The target was a death domain-containing protein from Araneoidea spiders: MASYFIYIHQLPFQPRRELCRILDADTRWEELGGIHMDYDVKTLTLIGQVLQRDKSPTWELLNKYSEQNGTIKRLFVMLARMDHQRAMSVLKPYVEE

The starting binder was an antibody Fv: VH: QVQLQESGPGLVKPSETLSLTCTVSGFSRSSYNVHWVRQAPGKGLEWLGVIQPNGKTYYNTPFTSRLTISVDTSKNQFSLKLSSVTAADTAVYYCAREDNDGLAHWGQGTLVTVSS VL: EIVLTQSPDFQSVTPKEKVTITCRASQSVYFFLHWYQQKPDQSPKLLIKHAKKLQSGIPSRFSGSGSGTDFTLTINSLEAEDAATYYCQQDLDEISTFGQGTKLEIK

This is the structural model for those sequences.
């Protein structure tokens, strides 16, 4: 079977939601965005402000990265460099198949 | 069944542009990356580049100024153009489709000789 | 650029023996390492994907192992038809590379 999941916007709702829960809870979306996606402090601050509206910073971060043609594989590799095993497990089926 | 087939002129003069076509069947190009790989006679495999379903391309560093990979969506065809060729560009050229990483499907290859 | 260095460049092996071929990456490629077999005048054939996933139609005497920077392709009981050149390939990022190849001959 061929690969069906290349871009972050193609990630199904359930794994995306679970990834957001994990990275929002441990606040490692900041490390992901700042260190691995090279977003500056101003951008990360704006993303974090969505918490004031009860929205997920990780969800917003992923939207921004998706606008830059971010791929599920690239995201997986970034999480691997962070040694984030729990988040990697969520994405592994969509990268390895 | 997935099939890829390379075609184009077998002989290209130095300084001209090498132009090849990869005709594909048995899969939707909107779902798969297509790669180009070459092999000089008696040498190893050399990765040239990839085109993603959204049209985005990535090229091996030595080729970024000379290589263009494109797709004609109406004809299920991928194209490779390599400008300013020399004898060093003589090789068998392959197109290949990735299957969730890894190049599982290859064309038969076409030899291109760069000679006066 | 991620460089893949295979070892050995060439190996002459007796049938039924165990053969190992190694691939070392200049930086970690995690599990994004694949093995190919190429016989003369043929296209490469994917043997193993993601370091250890044997592809459909490939004999079970082939296996892969490793992660990170050090990878091994093993042929547990060599057959005459396995005489070929073997390549590793990494595709960690969008730009891929191949190892230089290992030529395997039967004594």
């Amino acid at each position: 079977m061929a690969s069906y999941f290349i871009y972050i916007h193609q990630l199904p709702f359930q794994p995306r939601r679970e990834l957001c829960r994990i990275l929002d809870a441990d606040t490692r979306w900041e490390e992901l965005g700042g260190i691995h996606m090279d977003y500056d402090v101003k951008t990360l601050t704006l993303i974090g402000q969505v918490l004031q509206r009860d929205k997920s910073p990780t969800w917003e971060l992923l939207n921004k990265y998706s606008e830059q043609n971010g791929t599920i594989k690239r995201l997986f590799v970034m999480l691997a460099r962070m040694d984030h095993q729990r988040a990697m497990s969520v994405l592994k089926p969509y990268v390895e198949e | 069944q997935v099939q890829l087939q390379e075609s184009g002129p077998g002989l290209v003069k130095p300084s001209e542009t090498l132009s090849l076509t990869c005709t594909v069947s048995g899969f939707s190009r909107s779902s798969y990356n297509v790669h180009w790989v070459r092999q000089a006679p008696g040498k190893g495999l050399e990765w040239l580049g990839v085109i993603q379903p959204n049209g985005k391309t990535y090229y091996n560093t030595p080729f970024t100024s000379r290589l263009t990979i494109s797709v004609d969506t109406s004809k299920n065809q991928f194209s490779l153009k390599l400008s300013s060729v020399t004898a060093a560009d003589t090789a068998v050229y392959y197109c290949a489709r990735e299957d969730n990483d890894g190049l599982a499907h290859w064309g038969q290859g076409t030899l291109v000789t760069v000679s006066s | 650029e991620i460089v893949l260095t295979q070892s050995p460049d060439f190996q002459s092996v007796t049938p039924k023996e165990k053969v190992t071929i190694t691939c070392r990456a200049s930086q970690s490629v995690y599990f994004f390492l694949h093995w190919y077999q190429q016989k003369p005048d043929q296209s490469p054939k994917l043997l193993i994907k993601h370091a250890k996933k044997l592809q459909s139609g490939i004999p079970s005497r082939f296996s892969g192992s490793g992660s990170g920077t050090d990878f091994t392709l093993t042929i547990n009981s060599l057959e005459a038809e396995d005489a070929a050149t073997y390549y590793c390939q990494q595709d960690l990022d969008e730009i891929s590379t191949f190892g230089q190849g290992t030529k395997l001959e039967i004594k």

The site combined a helical face, where Phe76, Val77 and Ala80 lay among the basic Lys73, Arg74 and Arg81, with loop residues near both termini. Binder residues are marked HC or LC for heavy or light chain, unmarked residues are the target's, and numbering is sequential along each chain. All structures and binding effects here were computed, and none is an experimental finding.

The first design made LC Y30H in CDR-L1, where the tyrosine rested on Ala80. The mutation left predicted affinity about the same, so the starting binder remained the incumbent. Histidine also covered Ala80, suggesting that this contact did not require tyrosine.

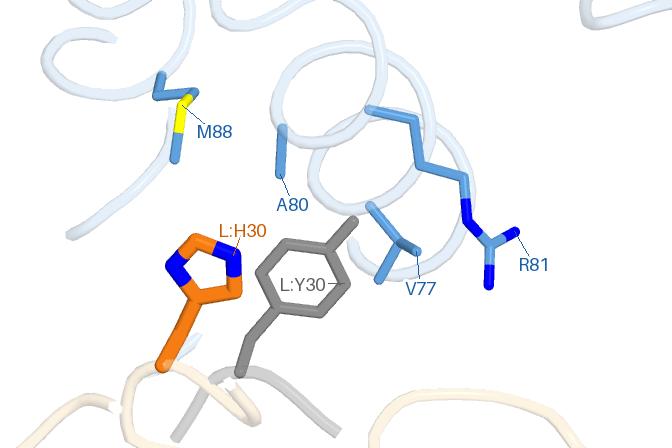
LC Y30H near Val77, Ala80 and Arg81, with the old side chain gray, the new one orange and target residues blue. Only one of the repeated predictions is pictured each time, with dashes for its possible hydrogen bonds; the description keeps to bonds found in a majority of the models.

HC N54E/D99W/D101L replaced a hydrogen bond to Tyr7, a glancing contact with Ser3 and a salt bridge to Lys73, respectively. This design was predicted to grip far more loosely than the incumbent. No reliable pose emerged. Losing the acid beside Lys73 was one plausible cause, though it was not isolated.

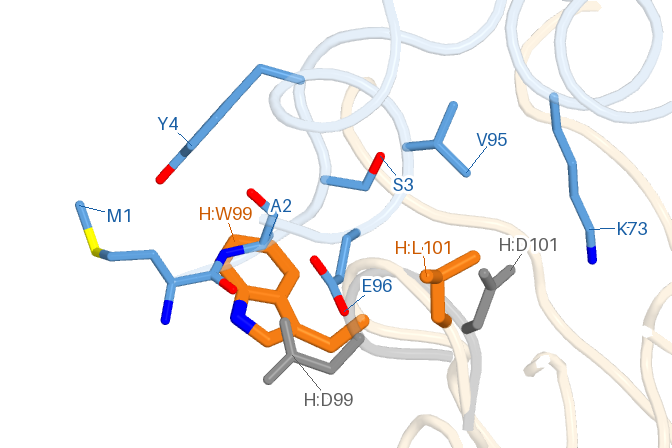
HC D99W/D101L laid onto the earlier pose, near Ser3, Tyr4 and Lys73.

Next came HC N100H with LC F32V/H50N. HC Asn100 had hydrogen-bonded to the backbone of Val95 and Glu96, LC Phe32 had nestled among Lys73, Phe76, Val77 and Val95, and LC His50 had touched Glu96. For modelled binding, the combination was highly detrimental. It gave no trustworthy pose, although shrinking the central phenylalanine may have contributed.

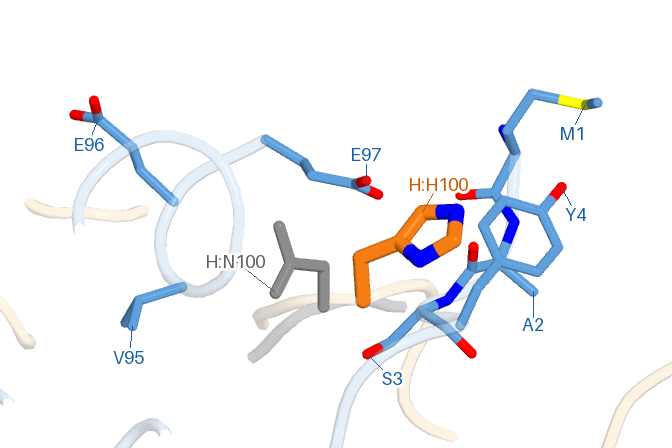
HC N100H laid onto the earlier pose, near Ser3, Val95, Glu96 and Glu97.

HC P53F changed a CDR-H2 proline that lay against Ile6. Calculations indicated that it was roughly neutral toward complex formation. Phenylalanine met Tyr7 instead, apparently trading one nonpolar contact for another.

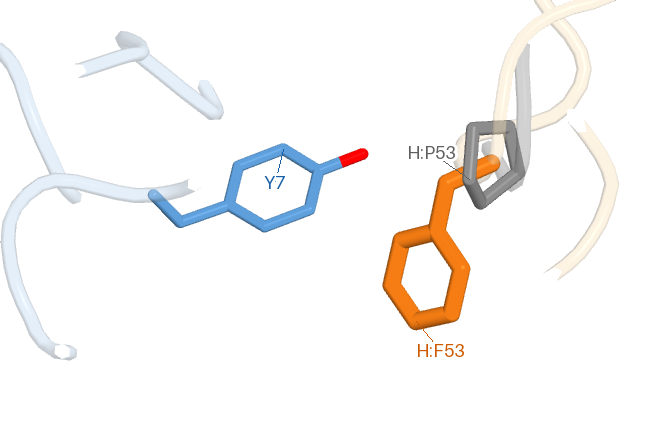
HC P53F beside Tyr7, with the old binder laid onto the new pose.

HC N100P removed the CDR-H3 amide that touched Ser3 and Glu97 and bonded to the target backbone. The predicted interaction was essentially undisturbed. Proline settled against Ile6, so those hydrogen bonds seemed replaceable.

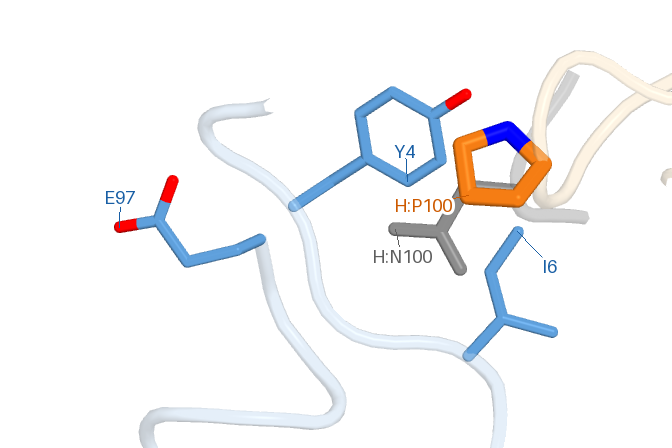
HC N100P near Tyr4, Ile6 and Glu97, with the old binder laid onto the new pose.

HC N33T altered a CDR-H1 residue that only grazed Ile6. It was expected to leave the complex about as stable as before. Threonine made no lasting contact, consistent with a peripheral position.

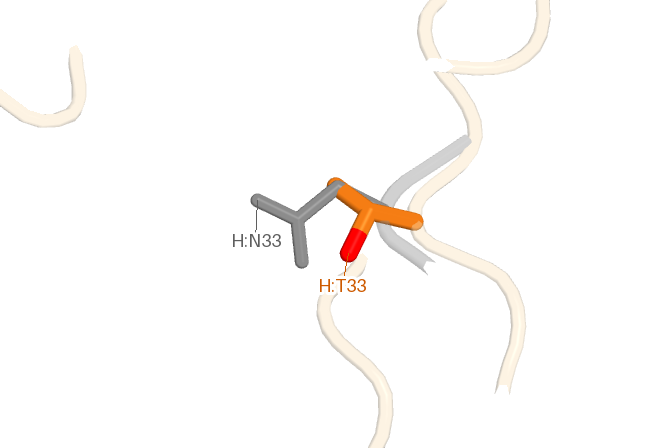
HC N33T, with the old binder laid onto the new pose and no target residue close enough to draw.

LC Y30I put a branched aliphatic side chain in place of the tyrosine on Ala80. It increased predicted affinity, and this design became the incumbent. Isoleucine reached both Phe76 and Ala80, probably fitting the hydrophobic patch better than tyrosine or histidine. Elsewhere, HC Tyr32, HC Glu98 and HC Asn100 engaged Tyr4, while LC Phe32 lost Val77.

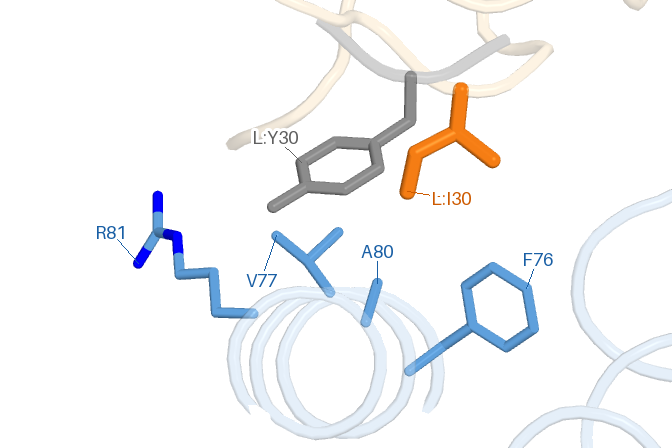
LC Y30I beside Phe76, Val77 and Ala80.

HC N54E/E98Y with LC H50N changed residues that hydrogen-bonded to Tyr7, Tyr4 and the Val95 backbone, respectively. The modelled grip was looser than the incumbent's. HC Glu54 and LC Asn50 only skimmed the target, and HC Tyr98 found no steady partner. The lost bonds may together have explained the decline.

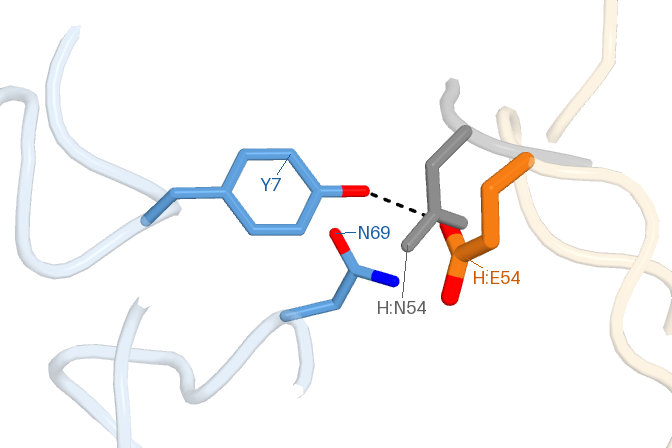
HC N54E near Tyr7 and Asn69.

HC P53L was combined with LC L92V/D93E in CDR-L3. The proline had contacted Ile6 and Tyr7, the leucine had lain on Val77, and the aspartate had just brushed Lys73. For predicted binding the set was beneficial, and it was carried forward. LC Val92 kept Val77, LC Glu93 formed salt bridges with Arg74 and Arg81, and the LC Ser28 backbone bonded to Arg81. Engaging the arginines may have outweighed lost HC contacts with Tyr4 and Tyr7, but no single mutation could be credited.

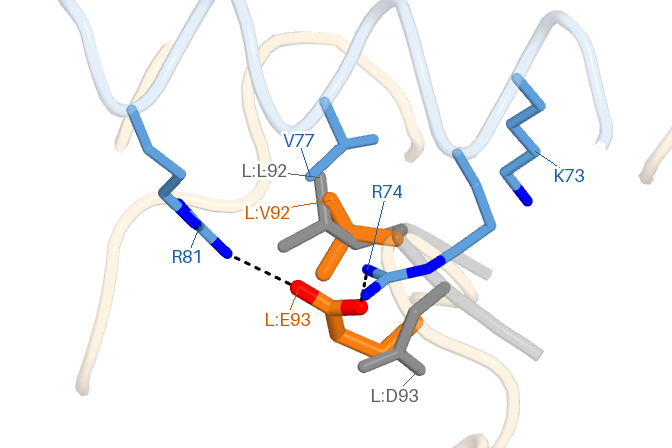
LC L92V/D93E near Lys73, Arg74, Val77 and Arg81.

HC Y32F with LC S28Y/D91E altered a tyrosine grazing Tyr4, the serine bonded to Arg81 and an aspartate paired with Lys73. Calculations indicated that this strongly disfavored complex formation. LC Glu91 kept its backbone bond to Lys73 but lost the salt bridge, LC Tyr28 scarcely reached Arg81, and HC Phe32 had no stable contact. The longer acid may have fitted poorly, though the other mutations could have shared the blame.

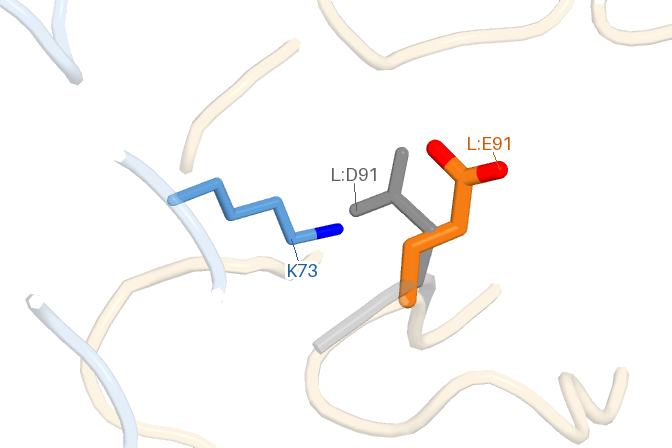
LC D91E beside Lys73.

LC F32L, made alone, removed the ring lying against Lys73, Phe76 and Val77. The predicted interaction was severely undermined. The binder adopted a different pose, with leucine on Arg74 and Val77. Hydrophobicity alone seemed insufficient, and the broad ring probably set the binder's position on the helix.

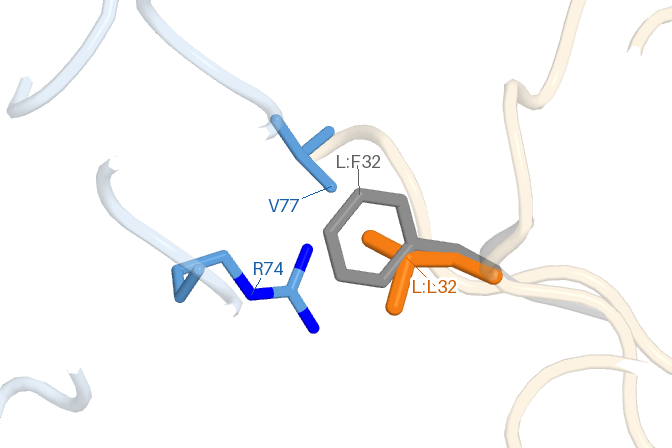
LC F32L near Arg74 and Val77, with the old binder laid onto the new pose.

LC E93W exchanged the acid bridging Arg74 and Arg81 for a large aromatic. It was expected to leave the strength of the complex about unchanged. Tryptophan spread over Arg74, Val77, Met78 and Arg81, so added packing apparently offset the lost salt bridges.

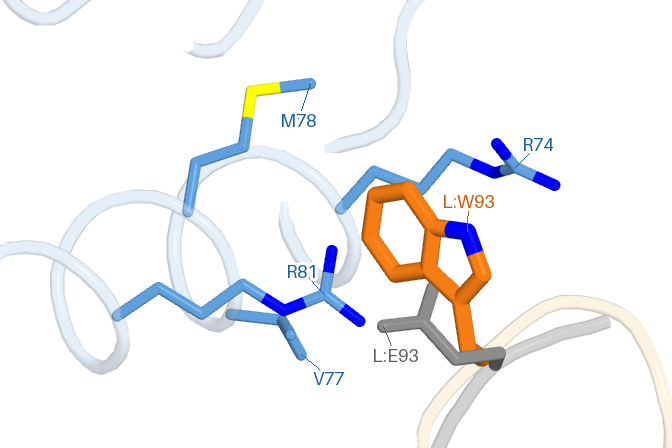
LC E93W against Arg74, Val77, Met78 and Arg81.

HC S30Q/N54D with LC E93D changed a serine with no steady contact, an asparagine grazing Asn69 and the same bridging glutamate. The mutations increased predicted affinity and produced a new incumbent. LC Asp93 held both arginines, HC Gln30 stayed off the target, and HC Asp54 only skimmed Tyr7 and Asn69, which explained little. The gain may have been indirect, since new hydrogen bonds joined HC Lys56 to the Gln68 backbone and the LC Val92 backbone to Arg74.

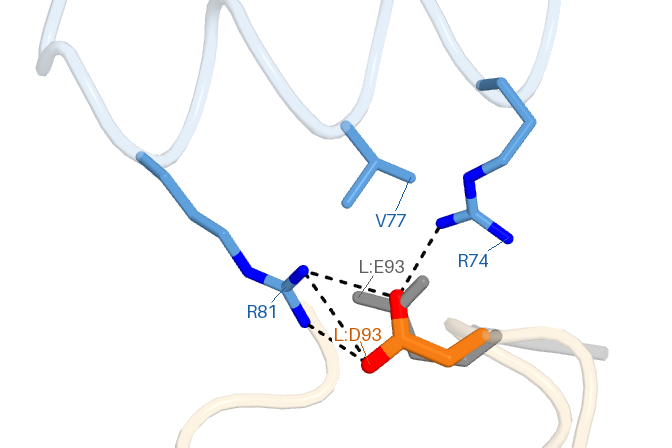
LC E93D near Arg74, Val77 and Arg81.

HC R29V/Q30S with LC D93E replaced an arginine bonded to Tyr4, the noncontacting glutamine and the aspartate pairing with Arg74 and Arg81. The design was predicted to grip about as tightly as the incumbent, which was retained. HC Val29 lost Tyr4 while LC Glu93 kept the salt bridges, suggesting that either acid served and that the Tyr4 contact was dispensable.

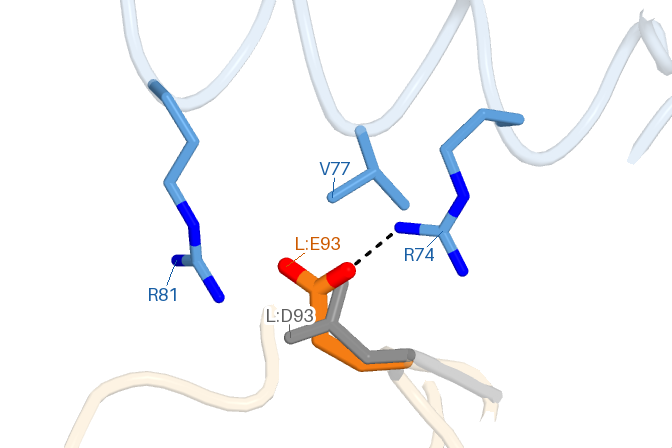
LC D93E near Arg74, Val77 and Arg81.

HC D54T with LC F32W/D91R changed the aspartate skimming Tyr7 and Asn69, the central phenylalanine on the helix and an acid paired with Lys73. For computed binding, this was highly detrimental. HC Thr54 leaned on Asn69 and LC Trp32 kept the phenylalanine's partners, but LC Arg91 brought positive charge close to Lys73. Repulsion in place of a salt bridge was the likeliest reason, although it was not tested alone.

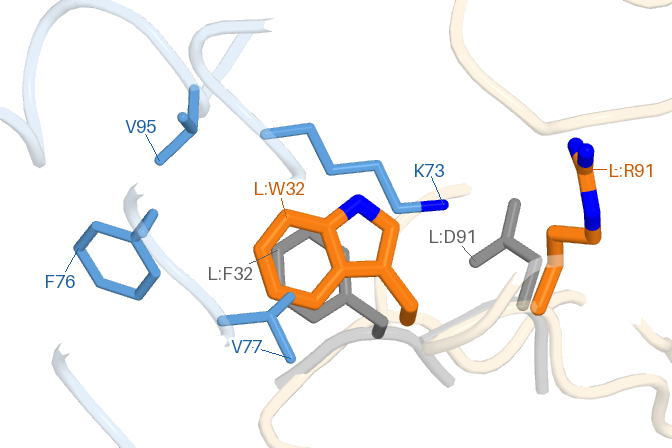
LC F32W/D91R near Lys73, Phe76, Val77 and Val95.

HC N100R/D101T with LC F31G replaced a by then lightly contacting asparagine, the other acid on Lys73 and a ring touching Phe76, Lys92, Val95 and Glu96. Calculations indicated that the set disfavored complex formation. HC Arg100 bonded to the Tyr94 backbone and lay against Glu97, but HC Thr101 hardly reached Lys73 and LC Gly31 made no steady contact. The new contacts probably could not repay the lost charge pairing and aromatic surface.

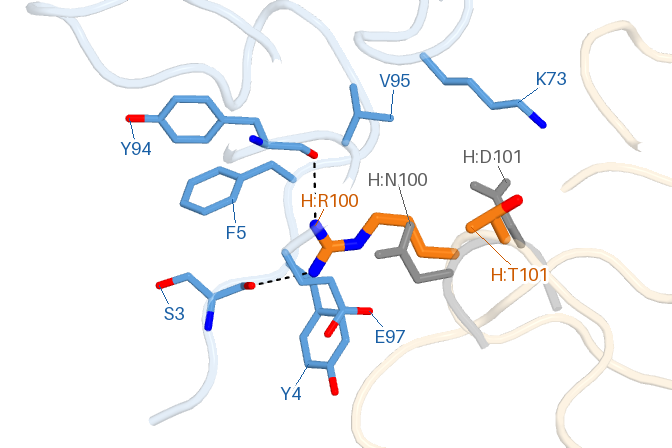
HC N100R/D101T near Lys73, Tyr94, Val95 and Glu97.

The best design overall carried HC S30Q/P53L/N54D and LC Y30I/L92V, with LC Asp93 restored, and was predicted to bind far better than the start: VH: QVQLQESGPGLVKPSETLSLTCTVSGFSRQSYNVHWVRQAPGKGLEWLGVIQLDGKTYYNTPFTSRLTISVDTSKNQFSLKLSSVTAADTAVYYCAREDNDGLAHWGQGTLVTVSS VL: EIVLTQSPDFQSVTPKEKVTITCRASQSVIFFLHWYQQKPDQSPKLLIKHAKKLQSGIPSRFSGSGSGTDFTLTINSLEAEDAATYYCQQDVDEISTFGQGTKLEIK

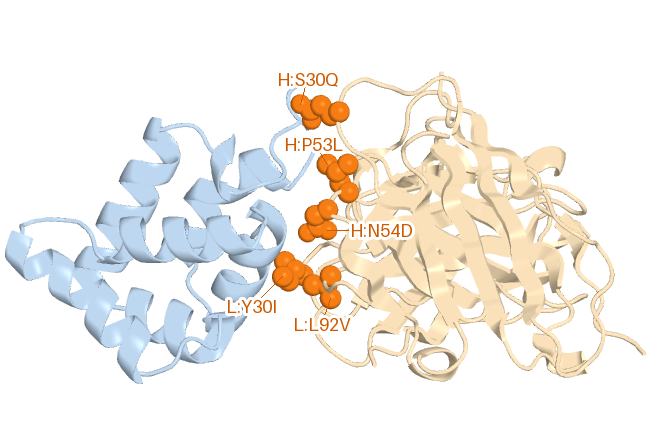
The final complex, with the target pale blue, the binder pale orange and side chains that differ from the start as orange spheres.

The predictions favored a hydrophobic CDR-L1 flanked by acids. LC Phe32 covered Lys73, Phe76, Val77 and Val95, and LC Phe31 extended that aromatic surface toward Lys92 and Glu96. The compact aliphatics LC Ile30 and LC Val92 covered the patch at Val77 and Ala80. Aspartates at LC 91 and HC 101 paired with Lys73, while Arg74 and Arg81 accepted either acid, or tryptophan, at LC 93. Salt bridges from LC Glu94 to Arg74 and LC Lys49 to Glu97 were modelled but never varied, and HC 33, 53 and 100 each tolerated a substitution.

The clearest change to avoid was shrinking LC Phe32. With less certainty, because the mutations came in groups, the predictions also argued against lengthening or reversing the charge of LC Asp91, neutralizing HC Asp101 and removing the ring of LC Phe31.